# Tuning a helical minibinder against a NifU family Fe-S assembly protein

The target is a SUF system NifU family Fe-S cluster assembly protein from Chloroflexota, or possibly one domain of it: MSGLNDLYQEILLEHNSKPRNFRVVEPHTHYKEGFNPLCGDRILLYMDVKDDVVVDIGFQGSGCAISRASTSMLTETIMGQKIEDINQVFEEVHKMLTEPGAELDVNLLGDLEMLSGVTDFPVRIKCAMLSWHTLKSLIDNSSEPVSTE

The starting binder has 70 residues: SVRAFVRTVEGLHDLLFKKVRDPKQRDTLERTYRVFMMLKSKFEKGEFTAAHLKRLRMVYQIFMDLLALQ

A model of the two together, with the target as the first chain:
């Protein structure tokens, strides 16, 4: 059904043109830069964590439509989550984007399922994953920028 | 009204849930319904935009196409 692919694309295009939480967060307890040298995508991810809960999250940066849409959806999903739950979300997104035919926990993914449309374009998977790798590094409290090379 | 349209799309899903048997059509039904649930949540929170209405019309059309195949 081509209509479902069009619907996923429409959702991704809207997240690119009107990204959620596209702002600096002050104060922030966590900050990380991610960079994809193949396409030049660059994101800056800011998080305010209190009692192991993400009480605020935002991002800045420049890049392709896919990386911006993915980061927008990431911030919506992660807002209000416990840090320990974020690892499970990351693993499920990683599985969805990198393991064809894998059985997915759609309740854990929620709206993130819309990102699955990028799997039709394997070269775009790195664009979609940049923010998620940056998030993973950020919650591991690393100060070094993340690169997808 | 948007509320009436949301109810219409939900009722259409309930009908299709009982009728659709083909595995590919069932997969389409389930994946499209998950988008509907996101849209319904936005509506219930008072966060429903023109873009959400466009998506709801797309969901409706997918459901109508599925119904026509039964």

The site combines the target's N-terminal stretch with a patch running from Val106 to Met114. Target Leu4, Leu7, Ile11 and Met114 offer hydrophobic surface, while Asp6, Glu10, Glu14, Asp111 and Glu113 make it acidic. The binder meets this site with helices 2 and 3.

All structures and binding outcomes here are predicted rather than measured. Each variant is compared with the baseline, the best design so far. Residues belong to the binder unless marked as the target's.

## Helix 2, from the target's N-terminus to its Asp111

R31I/L66M is expected to reduce affinity sharply. Arg31 originally lies against target Leu4, while Leu66 only grazes target Met1. The variant has no reliable bound arrangement, so its contacts cannot explain the loss.

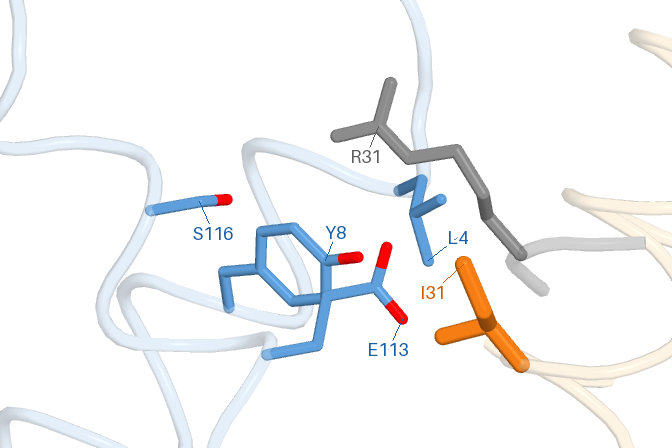
R31I near target Leu4, Tyr8 and Glu113, with the old side chain gray, the new one orange and target residues blue. In every panel, a dashed line is a polar contact in that particular model; the text follows the consensus of the predictions, so the two can differ.

T28I/R31K is computed to be favorable and becomes the baseline. The partners stay the same: position 28 touches target Met1, and position 31 touches target Leu4. Isoleucine may suit the greasy methionine better than threonine does, while lysine preserves a positive charge, but their contributions cannot be separated.

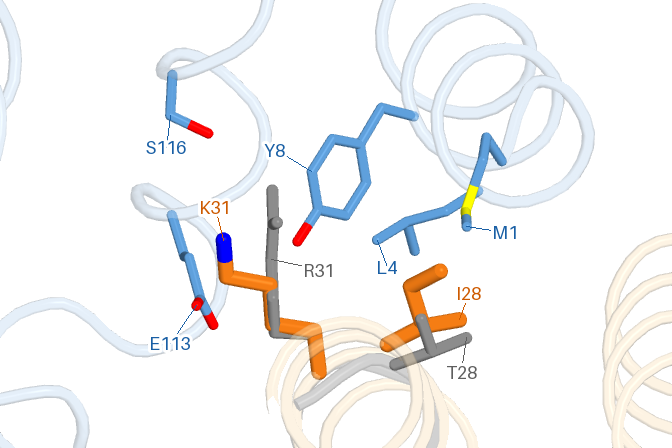
T28I and R31K with target Met1, Leu4, Tyr8 and Glu113.

D14R/K24S/M38R/L69A is expected to enhance affinity, and all four edits carry forward. Met38 rests on target Asp111 and Met114; Arg38 keeps the aspartate contact and adds a salt bridge to it. Both position 38 and Val35 lose touch with target Met114. The new bridge is a plausible reason for the gain, although the other edits, which make no lasting target contact, could act through overall charge or helix stability.

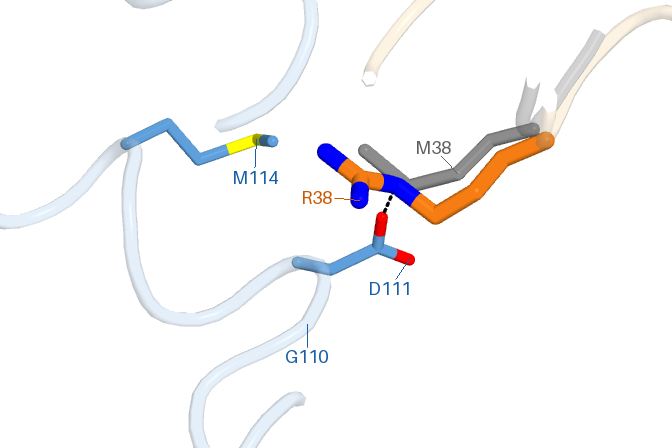
M38R beside target Gly110, Asp111 and Met114.

R38E/A51I is expected to be a much weaker binder. Glu38 loses the bridge to target Asp111, as one would expect of two acids. Target Glu113 also switches its salt bridge from Arg34 to Lys31. Ala51 hardly reaches target Glu14, whereas Ile51 presses against target Glu10 and Glu14, putting hydrocarbon next to charges that prefer water.

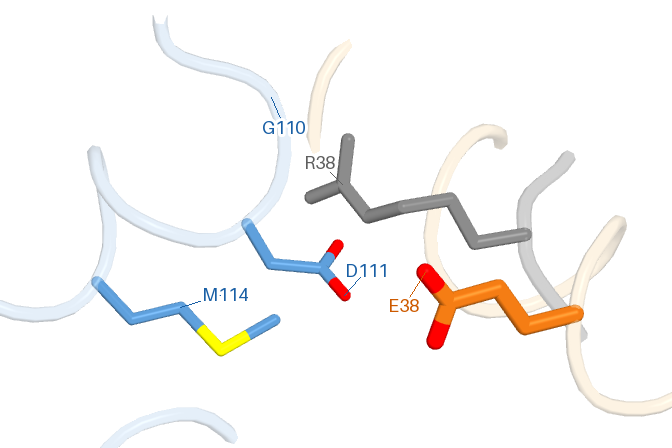
R38E with target Gly110, Asp111 and Met114.

## Helix 3 and the acidic flanks

A51L/M58Y is computed to be unfavorable. Tyr58 covers the same target residues as methionine (Asp6, Leu7 and Glu10), Leu51 leans on target Glu14, and Ile62 picks up target Leu4. The extra contact does not explain the loss. Perhaps a rigid ring fits less well than flexible methionine, or leucine is a poor neighbor for the acid.

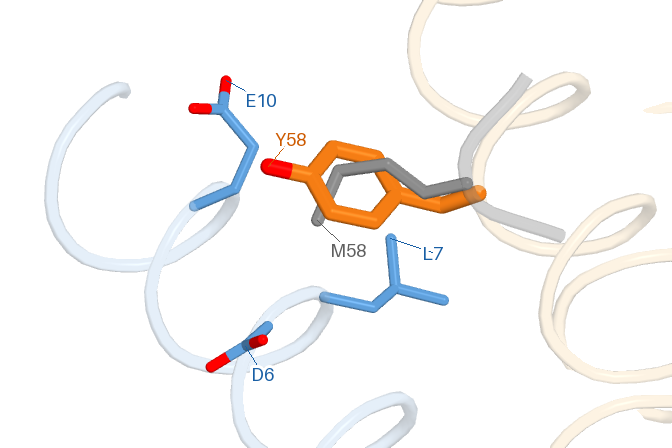
M58Y against target Asp6, Leu7 and Glu10.

With R34Y/I62V, a large reduction in affinity is expected. Tyr34 retains target Val106 and adds target Asn107, but gives up the salt bridge to target Glu113, which Lys31 takes over. The shorter Val62 still touches target Gly3 but no longer reaches target Leu7. Either the lost charge or the lost hydrophobic contact could be responsible.

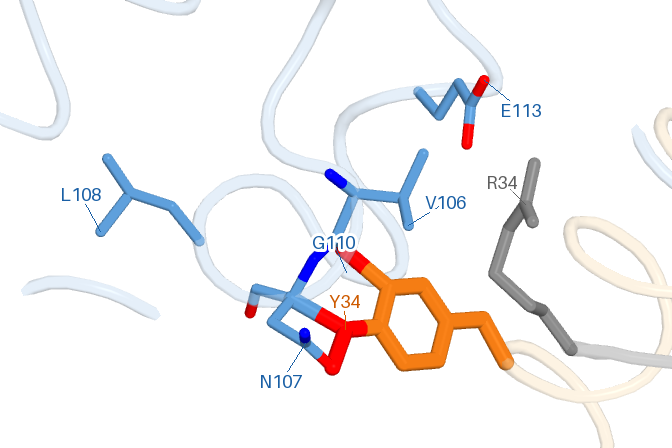
R34Y among target Val106, Asn107 and Glu113.

R34M/R55I is computed to be strongly unfavorable. Met34 holds neither of arginine's partners, and Lys31 again pairs with target Glu113. Arg55 lies across target Leu7 and Ile11 and bridges to target Glu14, though it also sits near the like charge of target Arg20. Ile55 instead touches target Glu10, Ile11 and Glu14 without a bridge, while Val59 gains target Leu7. Removing two positive charges from an acidic site probably contributes.

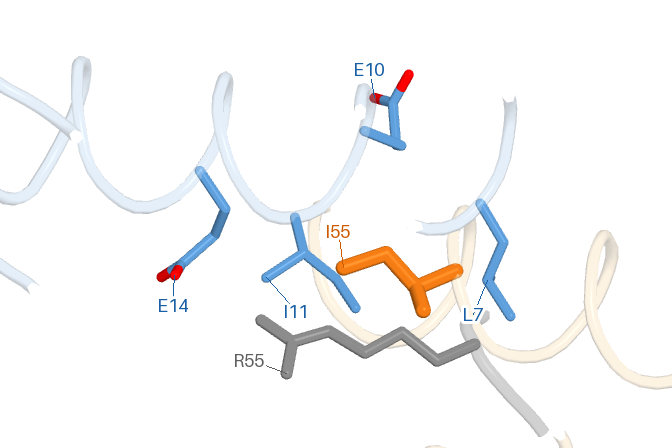
R55I with target Leu7, Glu10, Ile11 and Glu14.

I28K/R55E is expected to reduce affinity. Lys28 gives up isoleucine's contact with target Met1 and only brushes target Ser2 and Leu4. Glu55 keeps target Leu7 and Ile11, but loses the bridge and brings a negative charge toward target Glu14. Both edits have a plausible cost.

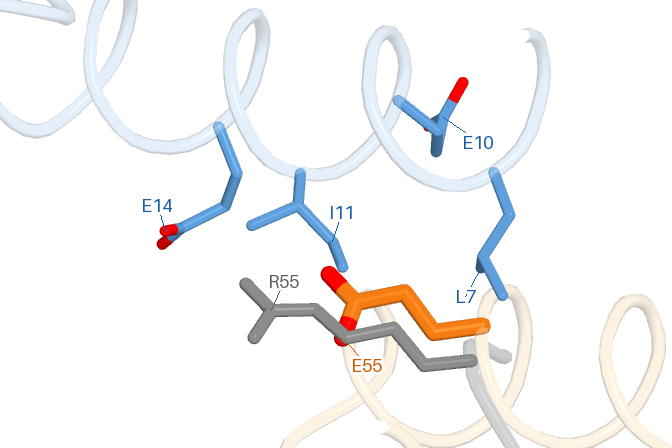
R55E near target Leu7, Glu10, Ile11 and Glu14.

## The center around target Leu7

A much weaker binder is expected from I28D/V35Y/I62H/L66F. Asp28 trades target Met1 for a hydrogen bond to target Ser2 and contact with target Leu4. His62 hydrogen-bonds to the backbone of target Gly3 but loses target Leu7. Tyr35 extends valine's reach from target Leu7 to target Ile11 and Met114, and Phe66 stays off the interface. Arg38 even adds links to target Gly110 and Glu113. The new polar interactions may not repay the lost hydrophobic packing, but four simultaneous edits leave the cause open.

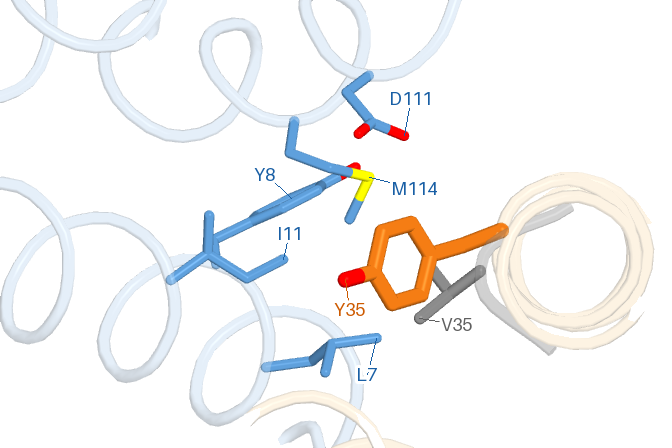
V35Y amid target Leu7, Ile11 and Met114.

R34Y/V35E is expected to reduce affinity greatly, and the complex cannot be modelled with confidence. The edits remove the arginine paired with target Glu113 and put an acid where valine meets target Leu7. Burying a carboxylate against leucine would likely be costly.

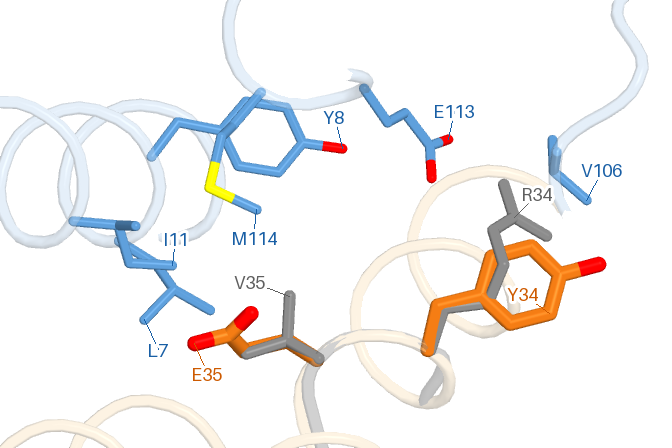
R34Y and V35E, laid onto the earlier design's pose, near target Leu7, Val106 and Glu113.

V35M/R55I is computed to be highly unfavorable. Met35 adds target Ile11 and Met114 to the existing contact with target Leu7. Ile55 keeps target Leu7 and Ile11 but drops the bridge to target Glu14. Methionine may crowd the center, or a wholly nonpolar residue at 55 may suit the neighboring acids poorly.

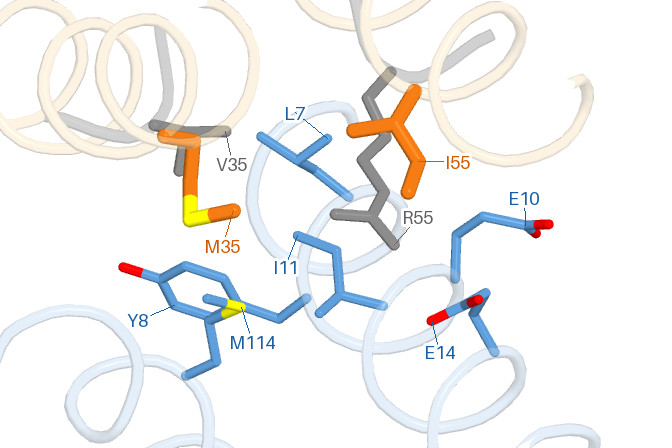
V35M and R55I with target Leu7, Ile11, Glu14 and Met114.

R55H/I62H is expected to be a weaker binder. His55 touches target Ile11 and Glu14 with no salt bridge. His62 meets target Leu4 and hydrogen-bonds to target Asp6 and the backbone of target Gly3. Ile28 gains target Leu4, and Val35 gains target Met114. Both edited positions, however, let go of target Leu7, which may outweigh these additions.

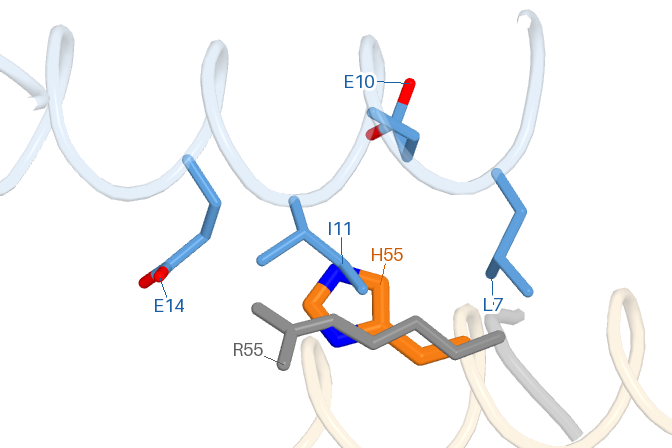
R55H beside target Leu7, Glu10, Ile11 and Glu14.

## Charged edges and their hydrophobic neighbors

T32S/R38K/K54L/I62F is computed to be very unfavorable, with no dependable placement on the target. In the baseline, Thr32 skims target Leu4, Arg38 pairs with target Asp111, Lys54 pairs with target Glu10, and Ile62 fits against target Gly3 and Leu7. Leucine cannot form a salt bridge and phenylalanine may be too bulky, but no single edit can be blamed.

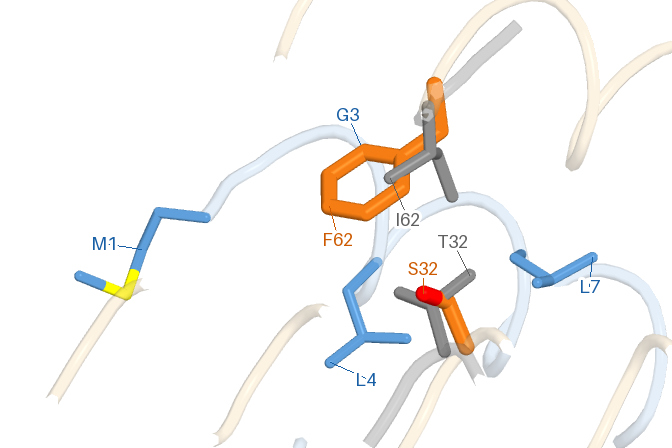
T32S and I62F near target Met1, Gly3, Leu4 and Leu7.

R38W/A51V is expected to reduce affinity substantially. Trp38 lies on target Gly110 and Asp111 but cannot replace arginine's salt bridge. Val51 contacts target Glu14, and Arg34 adds packing against target Glu113. Both edits set nonpolar bulk against an acid, which probably costs hydration without offering a charge in return.

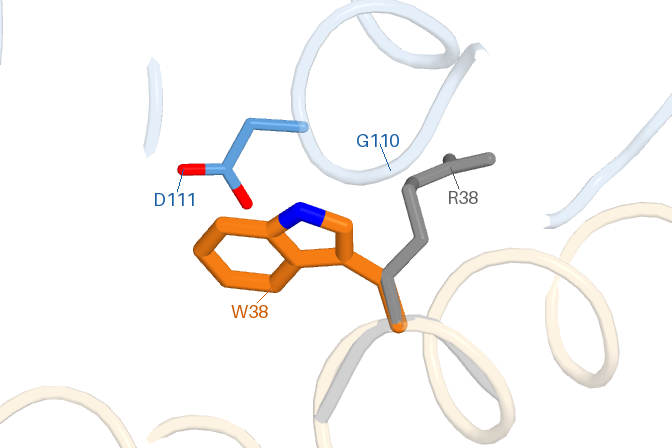
R38W at target Gly110 and Asp111, with the old binder laid onto the new pose.

A4T/R55Q is expected to be a stronger binder and becomes the baseline. Position 4, in helix 1, has no steady target contact before or after. Gln55 keeps target Leu7 and Ile11, shedding both the bridge to target Glu14 and the like-charge approach to target Arg20. That bridge therefore appears dispensable. A neutral, polar, flexible side chain may suit these mixed charges better than arginine, glutamate, isoleucine or histidine, though Thr4 could also contribute.

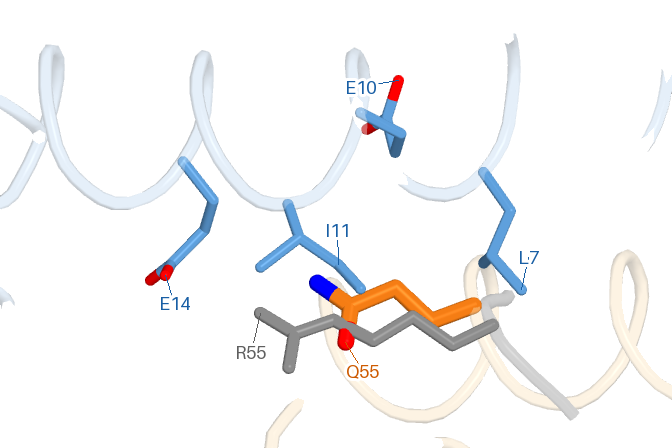
R55Q with target Leu7, Glu10, Ile11 and Glu14.

K31T/R34V/V35I/M58E is computed to be markedly unfavorable and yields no trustworthy complex. It shortens the side chain on target Leu4, removes the arginine paired with target Glu113, and enlarges the valine on target Leu7. It also puts an acid where Met58 lies along target Asp6, Leu7 and Glu10, so repulsion is one of several possible causes.

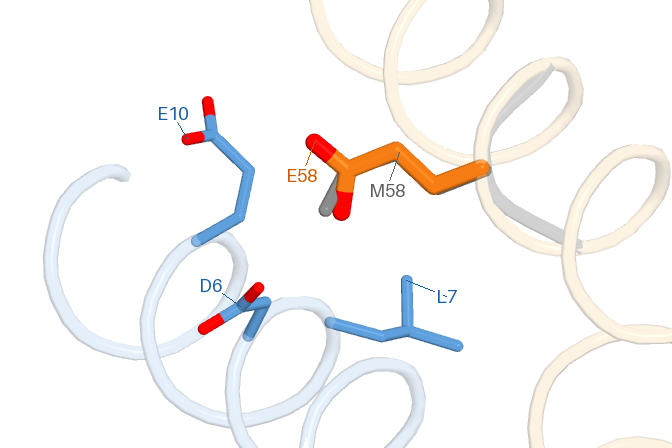
M58E, laid onto the earlier design's pose, beside target Asp6, Leu7 and Glu10.

## What the site asks of a binder

The best design carries A4T/D14R/K24S/T28I/R31K/M38R/R55Q/L69A. Its interface is confidently modelled, and it is expected to be a much stronger binder than the start.

Its sequence is: SVRTFVRTVEGLHRLLFKKVRDPSQRDILEKTYRVFMRLKSKFEKGEFTAAHLKQLRMVYQIFMDLLAAQ

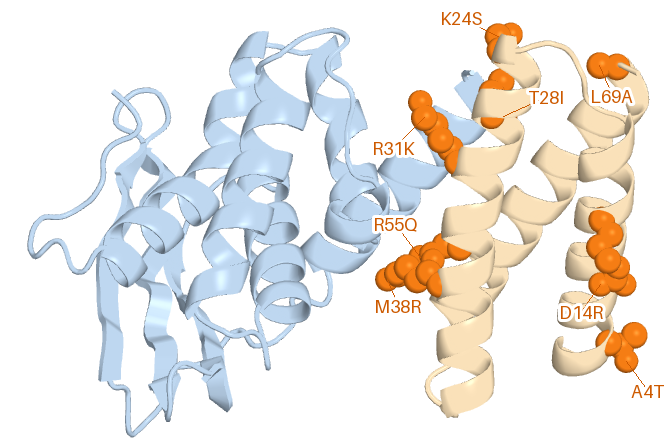
The final complex, with the target pale blue, the binder pale orange and side chains that differ from the start as orange spheres.

Every variant combines edits, so preferences at single positions are inferences. The predictions favor moderately sized hydrophobic residues around target Leu7, namely Val35, Met58 and Ile62, with Ile28 on target Met1 and the long side chain of Lys31 on target Leu4. Around that center they favor positive charges matched to acids: Arg34 to target Glu113, Arg38 to target Asp111, and Lys54 to target Glu10. At position 55, near both target Glu14 and Arg20, they favor neutral glutamine that still covers target Leu7 and Ile11.

The predictions disfavor variants that add acids to the binding face, replace Arg34 or Arg38, put larger hydrophobic residues at 35 or 51, or pull position 62 off target Leu7. Several such variants gain contacts and still fare worse, so matching the local size and charge appears to count for more than touching extra residues.